Fitting an antibody to a mixed polar and nonpolar site on an endonuclease domain

A site that sets acidic side chains beside hydrophobic ones poses a chemical dilemma. Covering nonpolar surface is favorable, but covering a carboxylate strips away its water, a cost usually repaid by hydrogen bonds or an opposite charge. An endonuclease domain-containing protein from Alphaproteobacteria presents such a site, formed from helices, strands and loops, and the binder here is an antibody Fv. All structures and binding outcomes that follow are computer predictions, not measurements.

The target sequence is: MTPQEVELWVQLKYLNRHGHHFRRQVAIDGYIVDFAEFGQKLIIEVDGSQHGFAKGEASDRIRDAYFFEAGFRVLRFWNNEVDRNMDGVFDTVLAALPPSGAPGSRPGSPPSPQRGKD

The starting design is: VH: QVQLVQSGAEVKKPGASVKVSCKASGYTFTDYNMHWVRQAPGQGLEWMGYIRTYLGKGKYHQNFKDRVTMTRDTSISTAYMELSRLRSDDTAVYYCARSLEQQSPFKGMAYWGQGTTVTVSS VL: DIVMSQSPSSLSASVGDRVTITCKSSQSIYKRNNGQNLLAWYQQKPGKSPKLLIYWASTRASGVPDRFSGSGSGTDFTLTISSLQPEDFATYYCQQSFNGYTFGQGTKLEIK

Computed backbone of the complex, before any changes:
């Protein structure tokens, strides 16, 4: 695991103490993802480059389409986001989770529903 | 329907602490983050931090991190901001503000309390 | 900290005028996972709490008249009021929610 993945894992372990079940280095149907929470079908990836082309955009689109069809949501963070804005990373992850106990109840795909309106 | 009602005005001496409360109603308190924003007389808005009401964990702007504590009491739907070691330049109106989006600060702050005037003078 | 710079600091205008207020961030506030620029605009009248007008650079909050519009991306953002009404004379703030959640210094819109 990279240093950024180690730091993010600390935050995800904190969420595990609050009723979530994140795992690291997870194999899903021939893909290996950095982190996954299967109850919410959430995948989290830490990208080693700020340049999208360095990650192979076409391959990423195929992989993301596969996970979307399987009901997963994929969150992607650059290493520098983790290094410089862990609070924003953590809040992005938290916003993708239900407040508690409601598996799959939150829509995670763009465009996001207006869930904050009452 | 959504209401945030803050505690009354405070007058403090330098070196003291102040604790401002913000009682929420009209929504599920733990579904939304609560921000604190202050405004000195004649000045702009200054974000101080927020509390994640579900987790009970605050995140503070670095200018306040060593003097501010943000807490909440879910049993009475109330958020608190305590600022210690007060200085005269802490004189301001202090607002609580609820995030627009559940569990997220990314759409800004949709509902605001009426403000609490804190005056710090010797 | 991401510094938010507003321009102008104040302006005078008449009812019916079109007004443009700009906000510039010291770095990009585009968030890939949201697909949005994390910029909000607020209106504040003297002695009152701020009111959210726009979020995600261009989305009007509920109940905000459509004469208010936002635009921009990356670091450069604009609030436009297409035809000023008497109730629009106020101070306007931009705010980023990408990192540090900082406000611009404000733009005071006064009646001419």
């Amino acid at each position: 695991m990279t240093p950024q993945e180690v730091e993010l894992w600390v935050q995800l372990k904190y969420l595990n103490r609050h009723g979530h079940h994140f795992r690291r280095q997870v194999a899903i149907d021939g893909y290996i993802v950095d982190f996954a929470e299967f109850g919410q079908k959430l995948i989290i990836e830490v990208d080693g480059s700020q340049h999208g082309f360095a990650k192979g955009e076409a391959s990423d689109r195929i992989r993301d389409a596969y996970f979307f069809e399987a009901g997963f949501r994929v969150l992607r963070f650059w290493n520098n986001e983790v290094d410089r804005n862990m609070d924003g990373v953590f809040d992005t992850v938290l916003a993708a989770l239900p407040p508690s106990g409601a598996p799959g109840s939150r829509p995670g795909s763009p465009p996001s529903p207006q869930r904050g309106k009452d | 329907q959504v209401q945030l009602v803050q505690s009354g005005a405070e007058v403090k001496k330098p070196g003291a602490s102040v604790k401002v409360s913000c009682k929420a109603s009209g929504y599920t308190f733990t579904d939304y983050n609560m921000h604190w924003v202050r405004q000195a007389p004649g000045q702009g808005l200054e974000w101080m931090g927020y509390i994640r009401t579900y987790l009970g964990k605050g995140k503070y702007h670095q200018n306040f991190k060593d003097r501010v504590t943000m807490t909440r009491d879910t049993s009475i739907s109330t958020a608190y901001m305590e600022l210690s070691r007060l200085r005269s330049d802490d004189t301001a109106v202090y607002y609580c503000a609820r995030s627009l989006e559940q569990q997220s600060p990314f759409k800004g702050m949709a509902y605001w309390g009426q403000g609490t005037t804190v005056t710090v003078s010797s | 900290d991401i510094v938010m710079s507003q321009s102008p600091s104040s302006l005078s205008a008449s009812v019916g005028d079109r007004v443009t207020i700009t906000c510039k961030s010291s770095q990009s506030i585009y968030k890939r996972n949201n697909g949005q620029n994390l910029l909000a605009w607020y209106q504040q009248k003297p002695g009152k709490s701020p009111k959210l007008l726009i979020y995600w650079a261009s989305t009007r909050a509920s109940g905000v008249p459509d004469r208010f519009s936002g635009s921009g991306s990356g670091t450069d953002f604009t609030l436009t009021i297409s035809s000023l009404q008497p109730e629009d004379f106020a101070t306007y703030y931009c705010q980023q929610s990408f990192n540090g959640y900082t406000f611009g210094q404000g733009t005071k819109l006064e009646i001419k």

Residues are numbered sequentially along each chain, not by an antibody convention. Binder residues carry the label VH or VL, and unlabelled residues belong to the target. Each design is made from, and compared with, the best one so far, called the reference.

For the design with VH L100I and VL N99Y, binding to the target is predicted to deteriorate. In the reference, VL N99 hydrogen bonds to the backbone of R84 and rests against N85, while VH L100 has no lasting target contact. A tyrosine may be too bulky for the asparagine's place, but the variant cannot be positioned reliably, so the cause remains open. The starting design stays the reference.

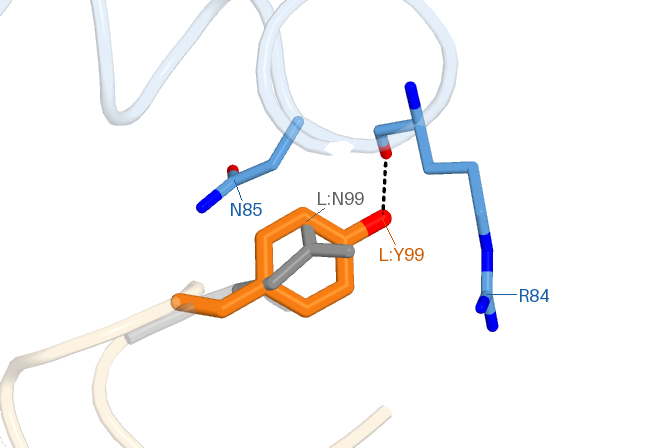
VL N99Y is shown near R84 and N85, with the old side chain gray, the new one orange and target residues blue. Only one of the repeated predictions is pictured each time, with dashes for its possible hydrogen bonds; a bond that most other predictions lack is treated as absent in the text.

Versus the reference, the design with VH R52I and VL Y101F is predicted to bind better. VH R52 lies against F90 and forms a salt bridge with D91, whereas isoleucine keeps the F90 contact and adds L94. VL F101 lacks the hydroxyl that bonded to D91 and only grazes that residue. Meanwhile VH K59 gains a salt bridge to D91, and both it and VH K57 reach F90. Fuller nonpolar coverage, with the carboxylate still paired, may explain the gain. Both substitutions enter the reference.

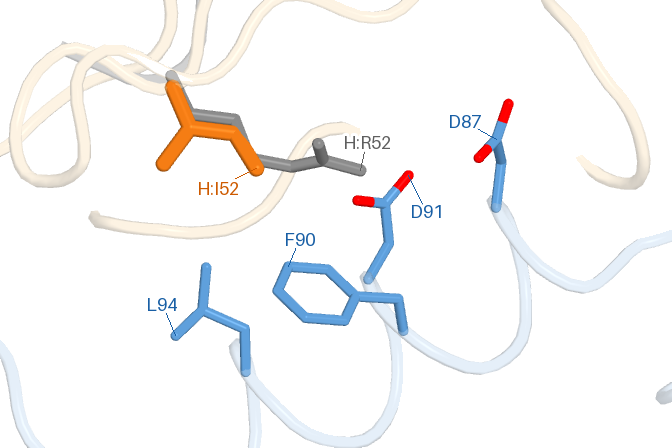
VH R52I is shown with target D87, F90, D91 and L94.

Should VH L55V and VH Q103L be made, recognition of the target is expected to deteriorate sharply. VH L55 nestles among Y14, H18 and F90, and VH Q103 hydrogen bonds to the backbone of L94, L97, P98 and S100. Valine has less reach than leucine, and a leucine side chain cannot replace an amide's bonds. Either loss could matter, but the variant has no dependable pose, and neither substitution is kept.

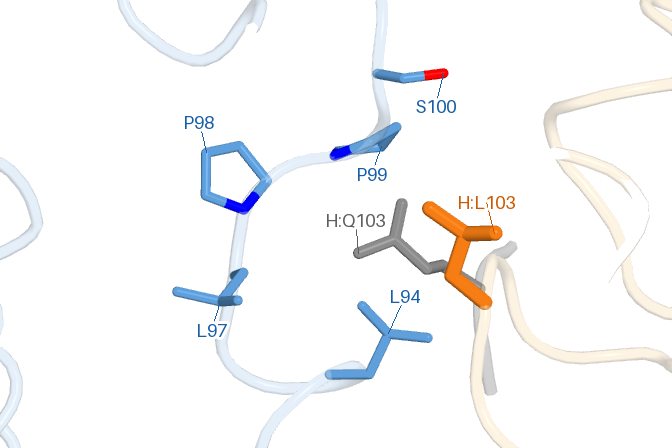
VH Q103L is laid onto the reference pose beside target L94, L97, P98, P99 and S100.

The combination of VH N33Y and VH I52R is predicted to leave this binder better able to bind the target. In CDR-H1, VH N33 makes no steady contact, but tyrosine hydrogen bonds to D91 and lies against D91 and L94. The restored VH R52 still touches F90 and pairs with D87 and D91, as VH K59 gives up those contacts. Both new side chains offer a polar tip on a nonpolar body, which plausibly suits this mixed helix. Their contributions cannot be separated, and together they form the new reference.

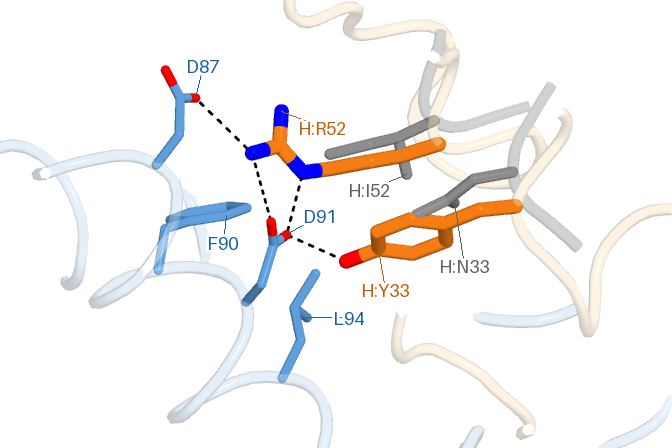
VH I52R and VH N33Y are shown with target D87, F90, D91 and L94.

For the design with VH Y27P and VH T28S, predicted binding persists essentially unchanged. Neither CDR-H1 position holds the target before or after, which may explain the tolerance. The pose shifts and VH F106 leaves G88 without evident cost. The reference is retained.

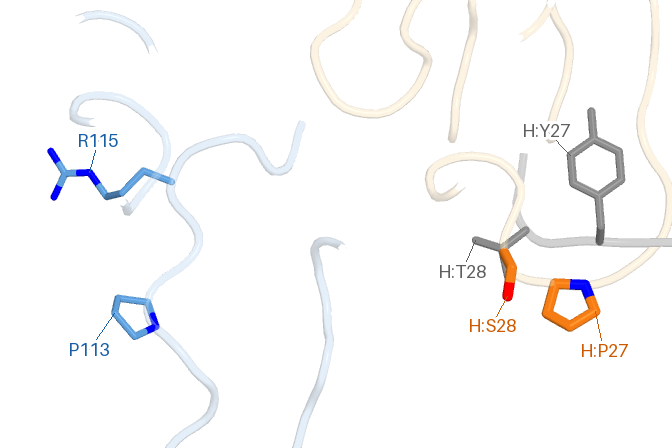
VH Y27P and VH T28S are shown with target P113 and R115.

Against the reference, the design with VH L100Y and VH F106H is computed to bind far worse. VH F106, in CDR-H3, covers G88, D91 and T92, while the smaller, more polar histidine only brushes D91 and T92. Losing this cover is a plausible cause. However, VH Y100, though free of steady target contact, might also disturb the loop. Both substitutions are dropped.

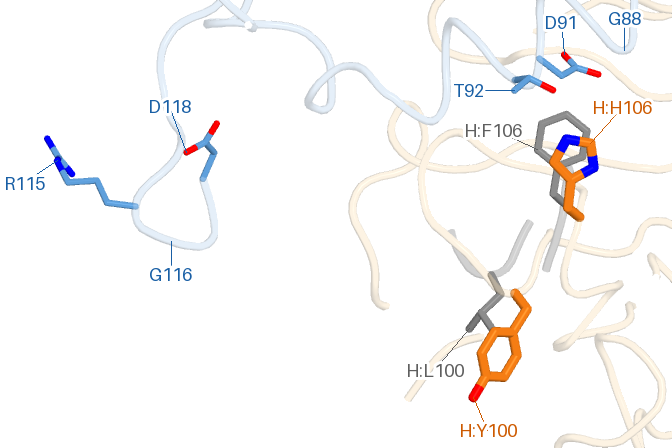
VH F106H and VH L100Y are shown with target residues including G88, D91 and T92.

If VH Y54L and VL R32Y are made, recognition is expected to fall steeply. VH 54 merely trades a glancing contact with H18 for one with S100. At VL 32, tyrosine forfeits the salt bridge to D47 but hydrogen bonds to E81 and the backbone of R76 and W78. As the pose shifts, VH F106 loses G88 and T92, and VL N33 loses L75. These contacts do not identify the responsible substitution, and the reference stands.

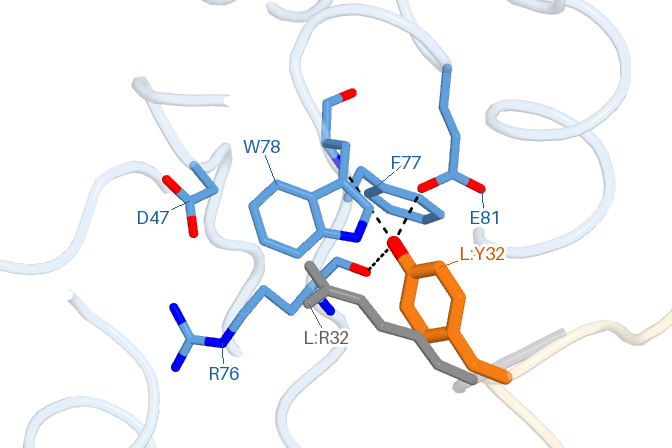
VL R32Y is shown with target D47, R76, F77, W78 and E81.

The pairing of VH R98K with VL F98Y is predicted to leave the binder about as able to bind as before. VH 98 keeps its charge and makes no lasting target contact. VL 98 bonds to N85 through its own backbone, an interaction available with either ring. Neither substitution is carried forward.

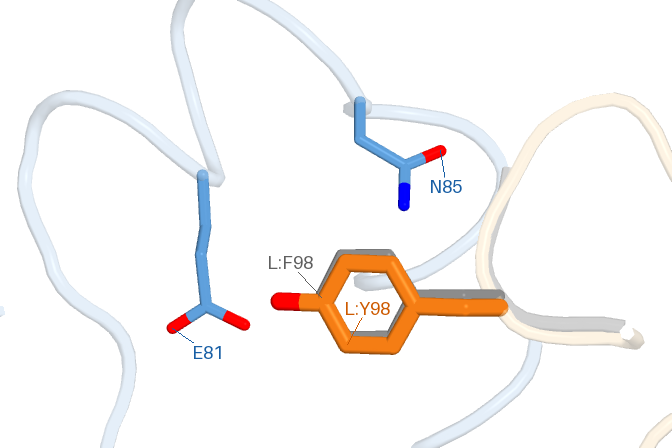
VL F98Y is shown with target E81 and N85.

For the design with VH R98Q and VL R32Y, modelled binding stays about the same. VH Q98 has no steady target contact, and VL Y32 only skims R76, giving up the arginine's bonds. VH F106 loses T92 and VL N33 loses L75, but VH T30 and VH D31 gain hydrogen bonds to S100, perhaps in compensation. The reference is unchanged.

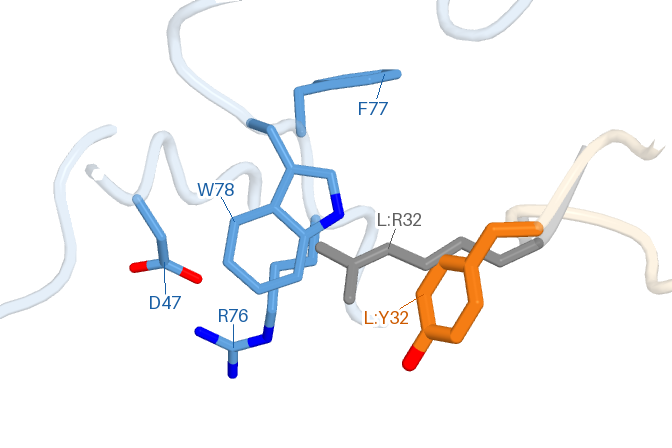
VL R32Y is shown with target D47, R76, F77 and W78.

Compared with the reference, the design with VH L100G and VL R32Y is predicted to bind about equally well. VH 100 still makes no lasting contact. VL Y32 retains the bond to the R76 backbone, lies against R76 and W78, and engages E81 in place of D47. Since this tyrosine is tolerated with different partners, the earlier steep loss may reflect VH Y54L or that particular combination. The reference again stays.

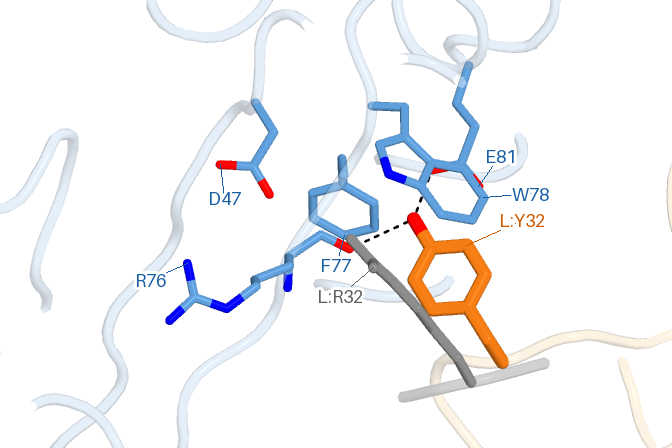
VL R32Y is shown beside target D47, R76, F77, W78 and E81.

Should VH R98E and VL N33V be made, recognition is predicted to deteriorate greatly. VL N33 touches L75 and T92 and hydrogen bonds to the R76 backbone. Valine keeps only T92, and neighboring VL R32 loses its bridge to D47. Other designs tolerate losing the L75 and D47 contacts, so likelier causes are the missing backbone bond or an indirect effect of reversing the charge at VH 98. Neither substitution is kept.

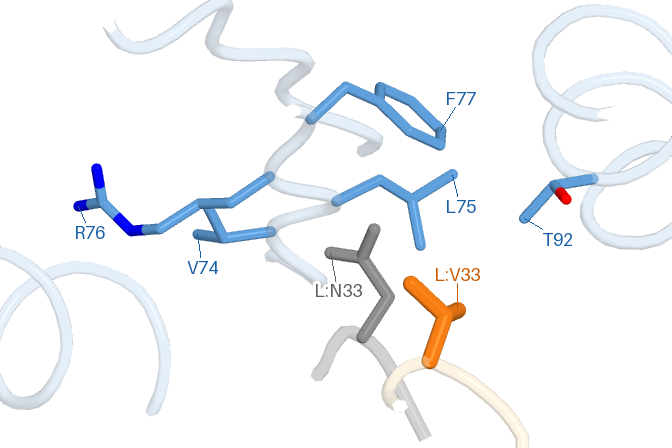
VL N33V is shown with target V74, L75, R76, F77 and T92.

Together, VH G26D and VH P105Y are expected to leave the binder much less able to bind. VH P105 sits against D91, while VH G26 has no steady contact. Glycine and proline both influence backbone shape, so either replacement could distort a loop, but no reliable pose emerges to test this. The design is set aside.

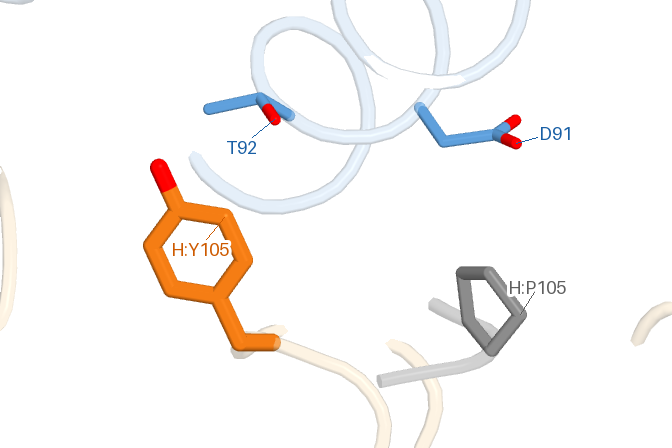
VH P105Y is laid onto the reference pose beside target D91 and T92.

For the design with VH Y27D and VH Y32L, predicted binding deteriorates. Neither position holds the target before or after. In the shifted pose, VH Y54 and VH K59 gain contacts while VH F106 leaves G88, which does not explain the result. The aromatic rings may help support CDR-H1, and the reference keeps them.

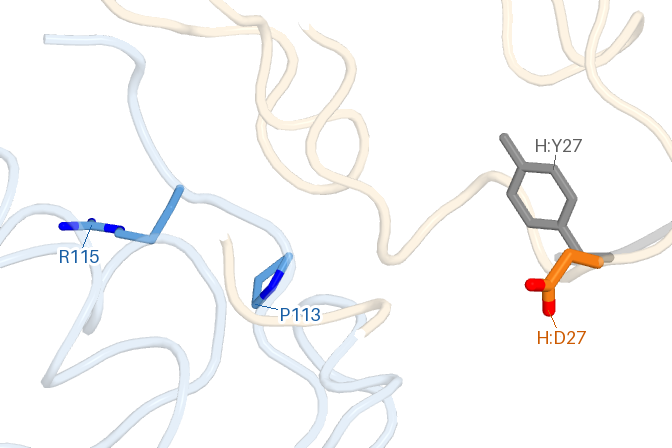
VH Y27D is shown with target P113 and R115.

Versus the reference, the design with VL K31Y and VL N34F is predicted to bind better. VL Y31 preserves the lysine's hydrogen bond and close contact with T92, and VL F34 reaches T92 where asparagine had no steady contact. The rings may enclose the threonine more fully while its polar bond survives, although neither is tested alone. Both substitutions are adopted.

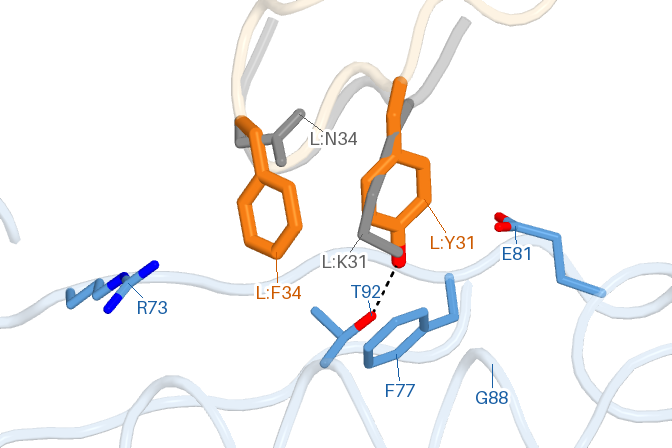
VL K31Y and VL N34F are shown with target R73, F77, E81, G88 and T92.

This last design is the best of the series and is predicted to bind far better than the start, with a confidently modelled interface. It carries VH N33Y, VL K31Y, VL N34F and VL Y101F, with VH 52 back at arginine.

Its sequence is: VH: QVQLVQSGAEVKKPGASVKVSCKASGYTFTDYYMHWVRQAPGQGLEWMGYIRTYLGKGKYHQNFKDRVTMTRDTSISTAYMELSRLRSDDTAVYYCARSLEQQSPFKGMAYWGQGTTVTVSS VL: DIVMSQSPSSLSASVGDRVTITCKSSQSIYYRNFGQNLLAWYQQKPGKSPKLLIYWASTRASGVPDRFSGSGSGTDFTLTISSLQPEDFATYYCQQSFNGFTFGQGTKLEIK

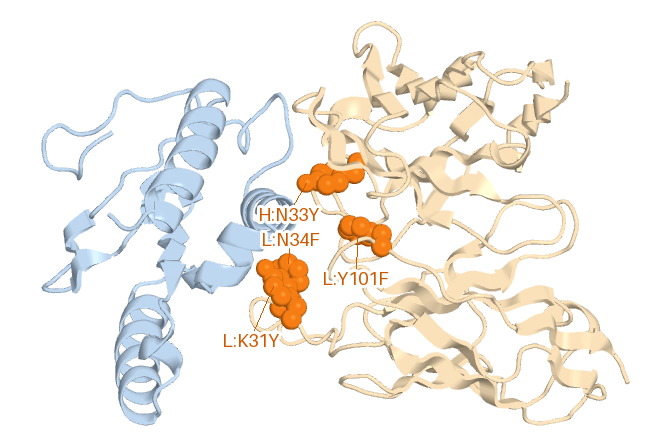
The final complex is shown with the target pale blue, the binder pale orange and side chains that differ from the start as orange spheres.

The predictions favor a binder that covers the target helix from D87 to A95 while giving its carboxylates partners. VH Y33 and VH Y50 supply hydroxyls to D91, and VH R52 supplies positive charge, although isoleucine there also features in an improved design where VH K59 pairs with D91. Around this center, the favored side chains are aromatic at VH 106, VL 31 and VL 34 against T92, leucine at VH 55 against Y14, H18 and F90, and amides at VH 103 and VL 33 beside exposed target backbone. VL 32 can accept arginine or tyrosine, depending on its partners.

Because the substitutions come in pairs, each caution is provisional. The predictions disfavor designs that replace the amides at VH 103, VL 33 or VL 99 with hydrophobic or bulky groups, shrink VH L55 or VH F106, replace VH P105, or strip aromatic rings from CDR-H1 and CDR-H2, even where those rings make little contact with the target.